Interviewer: A histidine on an exposed strand stands out at this site on the target, a cupin type-2 domain-containing protein from Clostridia.

The target is: MSGIRIDCRESSPVGLDGGNREVRVILDVESHPEAAVSLGRYQFKPLVTGPRHRHEVETEVYYCLEGSGTVVVGETVHHMTPGVTVCIPPKNDHQTTSGEAGFVFLAFFSPPIKF

The starting nanobody is: QVQLQESGGGLVQAGGSLTLSCAVSGLTSSDFAMGWFRQAPGKEREFVAAIIWDIGVTYYTDSVKGRFTISRDNAKNTVFLQMNSLKPEDTAVYYCAAQRLESGTFTFGASGEYYWGQGTQVTVSS

Backbone model:
């Protein structure tokens, strides 16, 4: 096995919330079912709040690439700037909001999901 | 030393508007969340709104969403609360508050470590 090279710039983004957010899928259960993780690249327009939700079994990890934002986990607000990571264990309600500069981040999931 | 000075309170009729201001001095970094709390007679101080200074993300208590807007002006070191569609139940002393982001985090609640202003009275008549 020589590994899997993926360049998400070659995939089309999926628009969410009327285009206020988008995701580019890097790895998921449909594209690479042998991978033990899923990975997507999210981009939020400035000052956009995503849905509040939780995952019952998956650990979700965010890593900030560009801009800034927050992830609220329970009652705690985590400020994110480039290089900051927030790990969200299963069964924790969370909600993401972009800052004035927009927010680009990676979202990892284990076990893997379908985006 | 961090100091917070509120202004803009007063008497207003129901349905009216007010803008509160909070002049901020003594901050040496942008690692703060700024906010407004209020305390009505016989009640505990409650969270109203917050803004994360450097990125502009805002939070509101449910009872003010859509009516109140928090904002800041970096050049003037000032935080604002625009209050529209005021109701008699909005009558309270309004306090400006600052919370240092500990390891990039903060929580809502009166028991946190806050710097507090002196308060400004807002009275909404029916």
């Amino acid at each position: 096995m020589s590994g899997i090279r993926i360049d998400c710039r070659e995939s089309s983004p999926v628009g969410l919330d009327g285009g206020n957010r988008e995701v580019r899928v890097i790895l998921d259960v449909e594209s690479h079912p042998e991978a033990a993780v899923s990975l997507g690249r999210y981009q939020f327009k400035p000052l956009v709040t995503g849905p509040r939700h939780r995952h019952e079994v998956e650990t979700e990890v965010y890593y900030c690439l560009e801009g800034s934002g927050t992830v609220v986990v329970g009652e705690t607000v985590h400020h994110m700037t480039p290089g900051v990571t927030v790990c969200i264990p299963p069964k924790n309600d969370h909600q993401t909001t972009s800052g004035e500069a927009g927010f680009v981040f990676l979202a990892f999931f284990s076990p893997p999901i379908k985006f | 030393q961090v100091q917070l000075q509120e202004s803009g309170g007063g008497l207003v009729q129901a349905g009216g508007s007010l803008t509160l201001s909070c002049a901020v001095s003594g901050l040496t970094s942008s690692d703060f969340a700024m906010g407004w709390f209020r305390q009505a007679p016989g009640k505990e101080r409650e969270f109203v709104a917050a803004i994360i200074w450097d990125i502009g993300v805002t939070y509101y208590t449910d009872s003010v969403k859509g009516r109140f807007t928090i904002s800041r002006d970096n050049a003037k070191n000032t935080v604002f609360l625009q209050m529209n569609s005021l109701k008699p139940e909005d009558t309270a002393v309004y306090y400006c508050a600052a919370q240092r982001l500990e390891s990039g985090t903060f929580t809502f609640g009166a028991s946190g470590e806050y710097y507090w202003g002196q308060g400004t009275q807002v009275t909404v008549s029916s």

Numbering is sequential along each chain. How do they meet?

Designer: The structures and binding effects here all come from computation, not experimental observation. That histidine is target H79. The binder's CDR3 runs alongside it, with G104 and F106 making backbone hydrogen bonds to target H79 and V77. CDR2 covers target G69, T70 and T97, and framework R72 forms a salt bridge with target E100.

Interviewer: What happens with I52K/V57W?

Designer: In CDR2, I52 grazes target T70 and V77, while V57 rests against T70 and T97. Predicted binding is much weaker, and no reliable pose emerges. A partly buried charge or an oversized ring could be responsible.

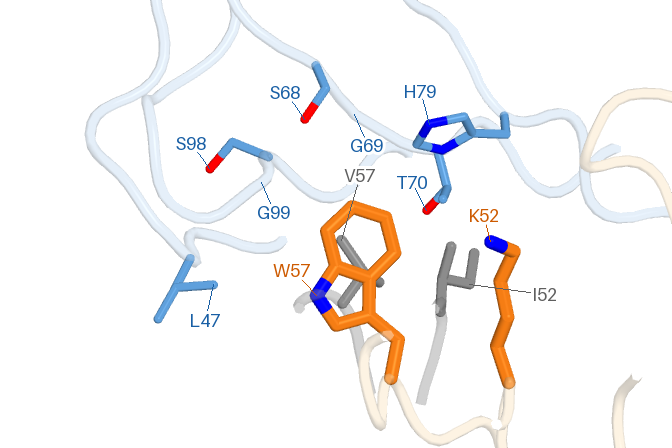
I52K/V57W near target T70 and G69, with old side chains gray, new ones orange and target residues blue. Only one of the repeated predictions is pictured each time, with dashes for its possible hydrogen bonds; the description keeps to bonds found in a majority of the models.

Interviewer: And F108L/E113D, in CDR3?

Designer: F108 lies against target V77, and E113 has no lasting contact. This pair is predicted to bind better and becomes the baseline. L108 keeps the V77 contact and adds a backbone hydrogen bond to target E75, though binder T107 leaves target T76. The smaller side chain may let the backbone settle closer.

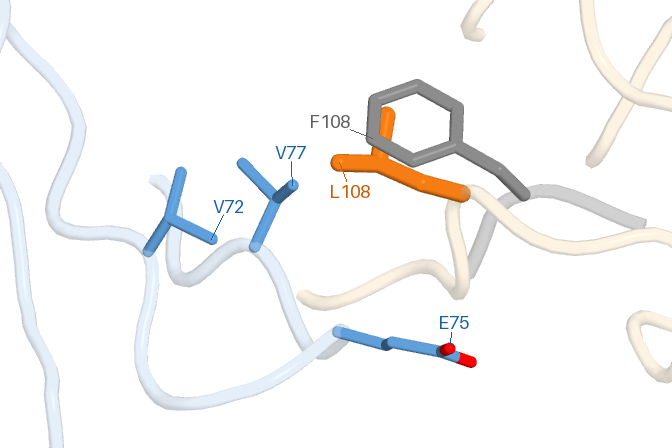
F108L beside target V72, E75 and V77.

Interviewer: What about S103N/T107I?

Designer: Both are in CDR3, where S103 has no steady partner and T107 now only brushes target E75. Predicted binding is improved, so both carry forward. I107 packs against target T76, N103 stays free, and L108 slips off target V77. The added nonpolar contact may help, but neither mutation is tested alone.

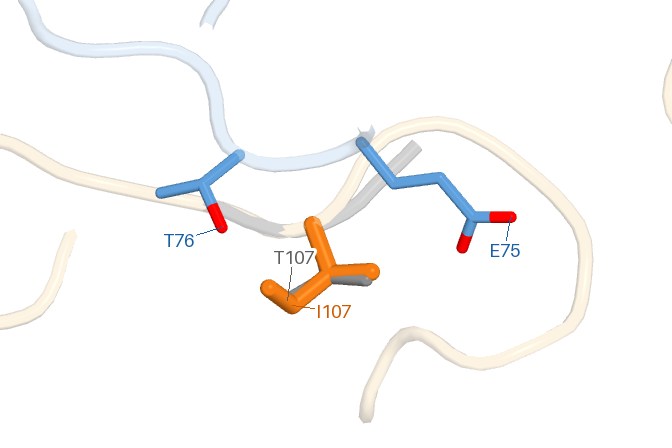
T107I beside target E75 and T76.

Interviewer: How does V57A fare?

Designer: In this baseline, V57 leans on target T97. The mutant is less likely to bind, by the model, and is dropped. Alanine scarcely reaches target L47, T97 and S98. Although binder I55 gains target G99 and L108 regains V77, valine's branched side chain seems to fill space that a lone methyl cannot.

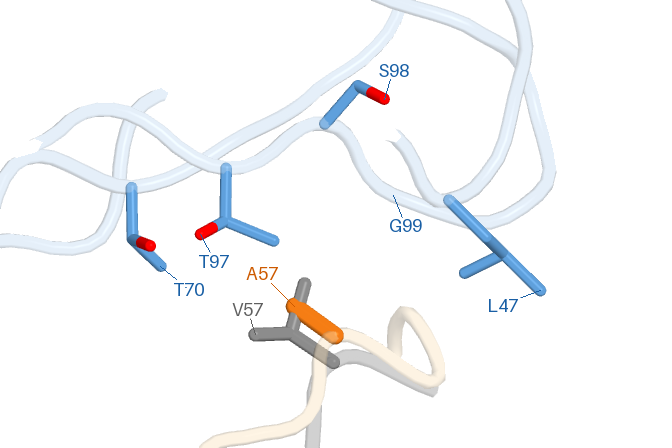
V57A among target L47, T70 and T97.

Interviewer: What does I55E/G56F/F106P do?

Designer: I55 covers target S68, G69 and H79, and its backbone bonds to target E100. G56 skims target L47 and E100, while F106 both packs and hydrogen-bonds with target V77. Predicted binding is sharply reduced, with no dependable pose. Each mutation is suspect: glutamate brings charge near an acid, phenylalanine adds bulk, and proline lacks a backbone NH.

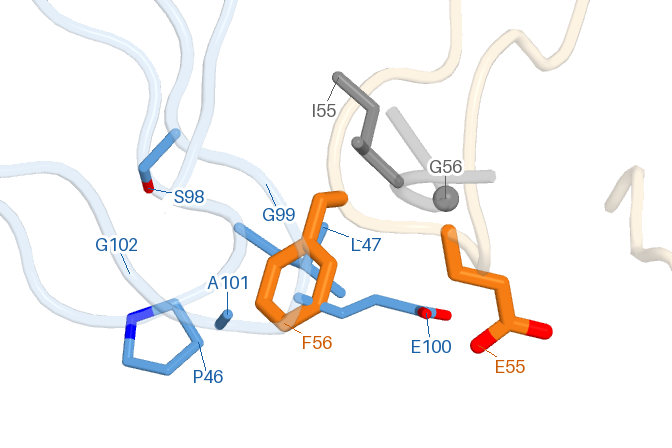
I55E and G56F, with the variant laid onto the earlier pose, near target L47, G99 and E100.

Interviewer: And I55P alone?

Designer: That replaces the same isoleucine, with its packing and its backbone bond to target E100. It is predicted to bind far worse, and the model finds no convincing placement. Proline probably distorts the CDR2 turn, and it cannot donate a backbone hydrogen bond.

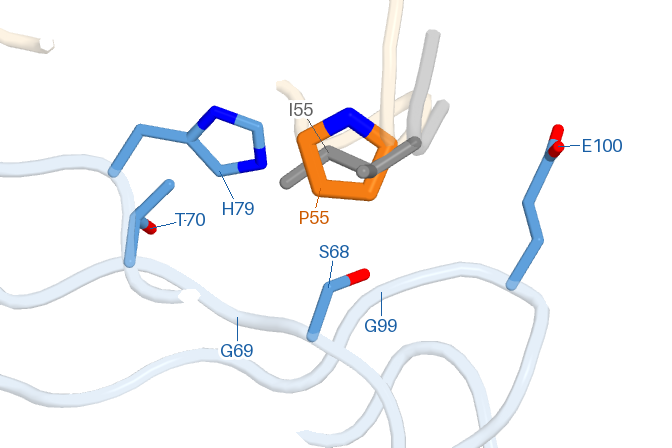
I55P near target G69, H79 and E100.

Interviewer: What comes of D54G/Y59R/L108I?

Designer: D54 lightly touches target H79 and E100. Y59 hydrogen-bonds to target T70 and lies across V72 and V77, and L108 has its backbone bond to target E75. Predicted binding is much weaker, so the baseline stands. The nanobody shifts pose: R59 meets target V57, E58, P111 and P112, I108 meets target E56, and G54 holds nothing. Losing tyrosine's ring and hydroxyl plausibly helps dislodge it.

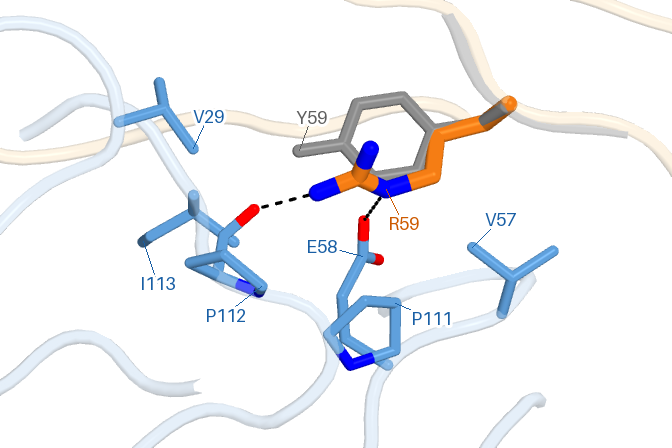
Y59R, with the old binder laid onto the new pose, near target V57, E58 and P111.

Interviewer: What about R100E/L101M/E102K in CDR3?

Designer: Of these, only L101 has a steady contact, against target H79. Predicted binding is stronger, making this the baseline. M101 stays on the histidine, and both charged replacements remain free. Binder D54 gains a hydrogen bond to H79 and L108 returns to target V77, while S111 loses one to target E75. Flexible methionine may suit the ring, but the charge swaps could also reshape the loop.

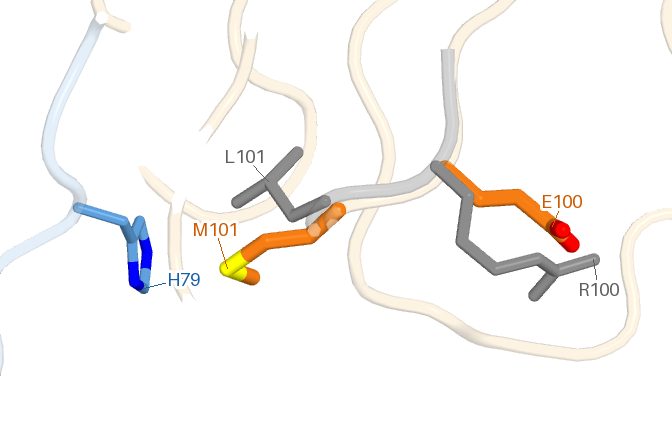
L101M and R100E near target H79.

Interviewer: How does the model treat F106R/I107H?

Designer: F106 holds target V77 through backbone and side chain, and I107 rests on target T76. The pair is far less likely to bind, by the model, and is discarded. In a different pose, R106 merely grazes target H55, I113 and K114, and H107 grazes target H53. Polar replacements probably suit the original nonpolar contacts poorly.

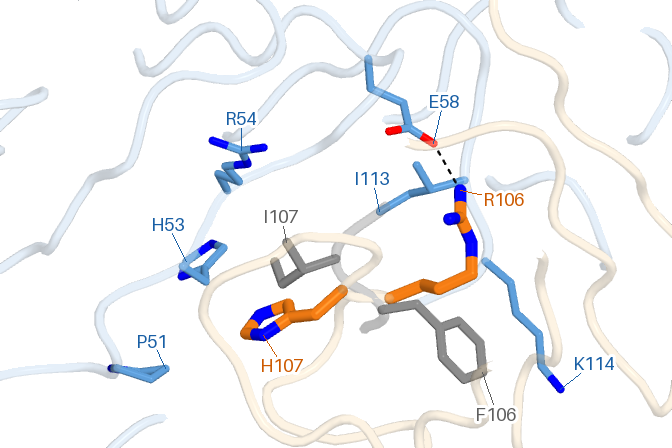
F106R/I107H, with the old binder laid onto the new pose, near target H53, I113 and K114.

Interviewer: And I107T/S111R?

Designer: I107 sits on target T76, while S111, also in CDR3, hardly reaches target E75. Predicted binding is improved, and both are kept. The restored threonine gives up T76 and only brushes E75, but R111 packs against that glutamate and forms a salt bridge. The charge pair is the likelier explanation, and isoleucine at 107 appears dispensable.

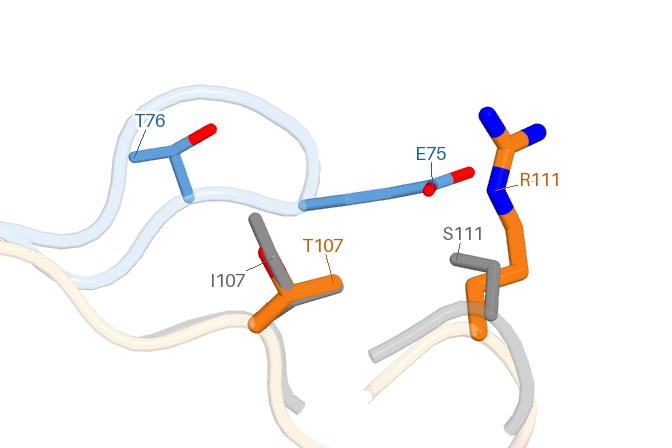
I107T/S111R beside target E75 and T76.

Interviewer: What happens with I55H/R111K?

Designer: I55 spans target S68, G69 and H79, and R111 has that salt bridge. This variant is predicted to bind much worse and is set aside. H55 keeps the backbone bond to target E100 and touches H79 and G99, but leaves S68 and G69. K111 scarcely meets target E75, and binder V57 loses target T70. Side-chain shape may matter at either position, since lysine retains the charge.

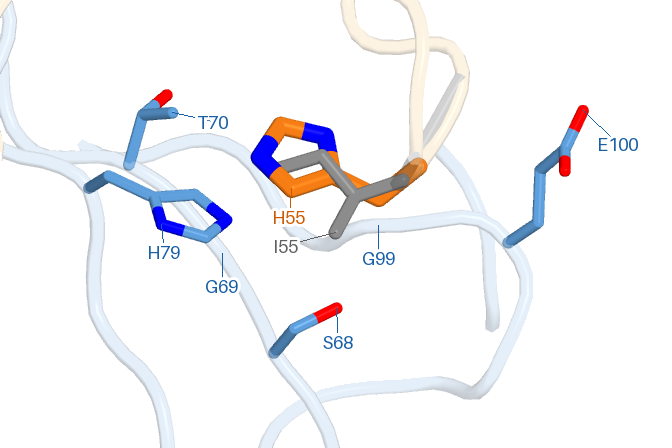
I55H among target S68, G69, H79 and E100.

Interviewer: What does D31I do?

Designer: D31, in CDR1, has no stable contact with the target. With this single mutation, predicted binding is stronger, and it joins the baseline. I31 packs on target H79, probably giving the ring a nonpolar partner that aspartate could not provide.

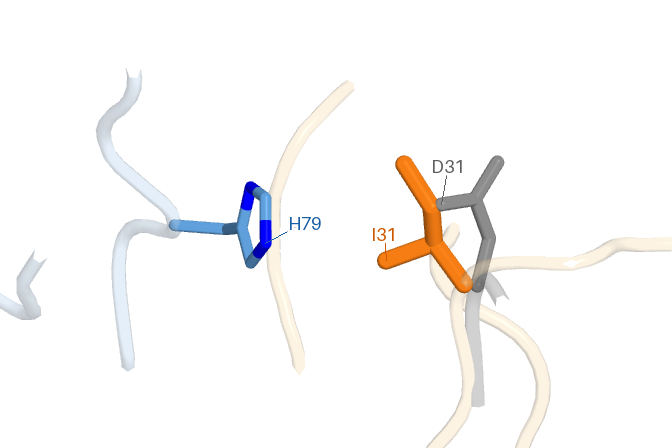
D31I beside target H79.

Interviewer: And G56A/T105S?

Designer: G56 skims target L47 and E100, and T105 nestles against target T76 and H78. Predicted binding is essentially unchanged, so the baseline stays. A56 packs on target E100, while S105 trades its packing for a hydrogen bond to H78. Both may be tolerated, or their effects may cancel.

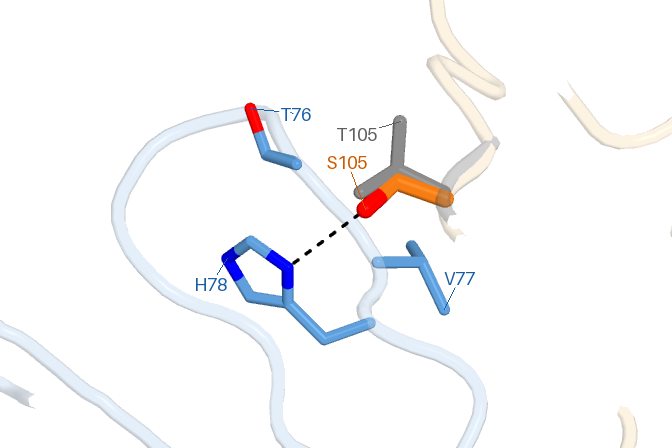
T105S beside target T76, V77 and H78.

Interviewer: How about G56P/G104S?

Designer: G56 has those same light contacts, and G104 makes a backbone bond to target H79. Predicted binding is greatly reduced, and no trustworthy pose remains. Proline could strain CDR2, or serine could crowd the backbone pairing; this round cannot separate them.

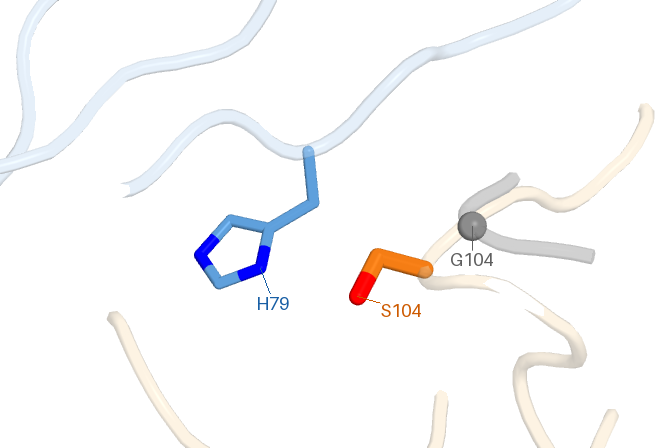
G104S beside target H79.

Interviewer: What follows from G56S/F106H?

Designer: G56 sits by target L47 and E100, and F106 now packs on target H79 as well as V77. The pair is predicted to bind far worse and is not kept. S56 packs and hydrogen-bonds with target E100. H106 retains the backbone bond to V77 but loses its packing. Binder I31, D54 and M101 stop packing on H79 too, although F32 moves in and T105 bonds to target H78. Phenylalanine may organize that cluster, but serine's contribution is unresolved.

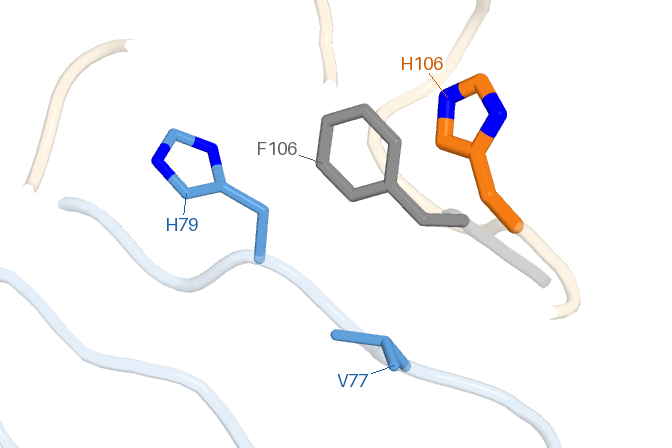
F106H beside target V77 and H79.

Interviewer: Which design comes out best overall?

Designer: The baseline reached with D31I, which also carries R100E/L101M/E102K/S103N/F108L/S111R/E113D. Its modelled interface is confident, and its predicted binding is far stronger than the starting nanobody's.

Its sequence is: QVQLQESGGGLVQAGGSLTLSCAVSGLTSSIFAMGWFRQAPGKEREFVAAIIWDIGVTYYTDSVKGRFTISRDNAKNTVFLQMNSLKPEDTAVYYCAAQEMKNGTFTLGARGDYYWGQGTQVTVSS

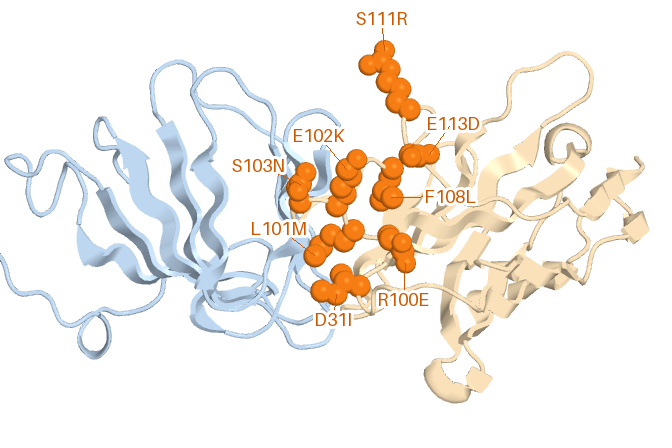
The whole final complex, with the target pale blue, the binder pale orange and side chains that differ from the start as orange spheres.

Interviewer: What does this target want from a binder?

Designer: The predictions favor backbone pairing with target V77 and H79 through binder F106 and G104, with nonpolar I31, M101 and F106 around the histidine and D54 hydrogen-bonding to it. They favor branched aliphatic residues at binder 55 and 57, tyrosine at 59 and leucine at 108. Arginines at binder 72 and 111 suit target E100 and E75.

They disfavor proline at binder 55 and shrinking V57 to alanine. More tentatively, since these mutations come in combinations, avoid charge or extra bulk in the CDR2 contact patch, polar replacements for F106, and lysine in place of R111.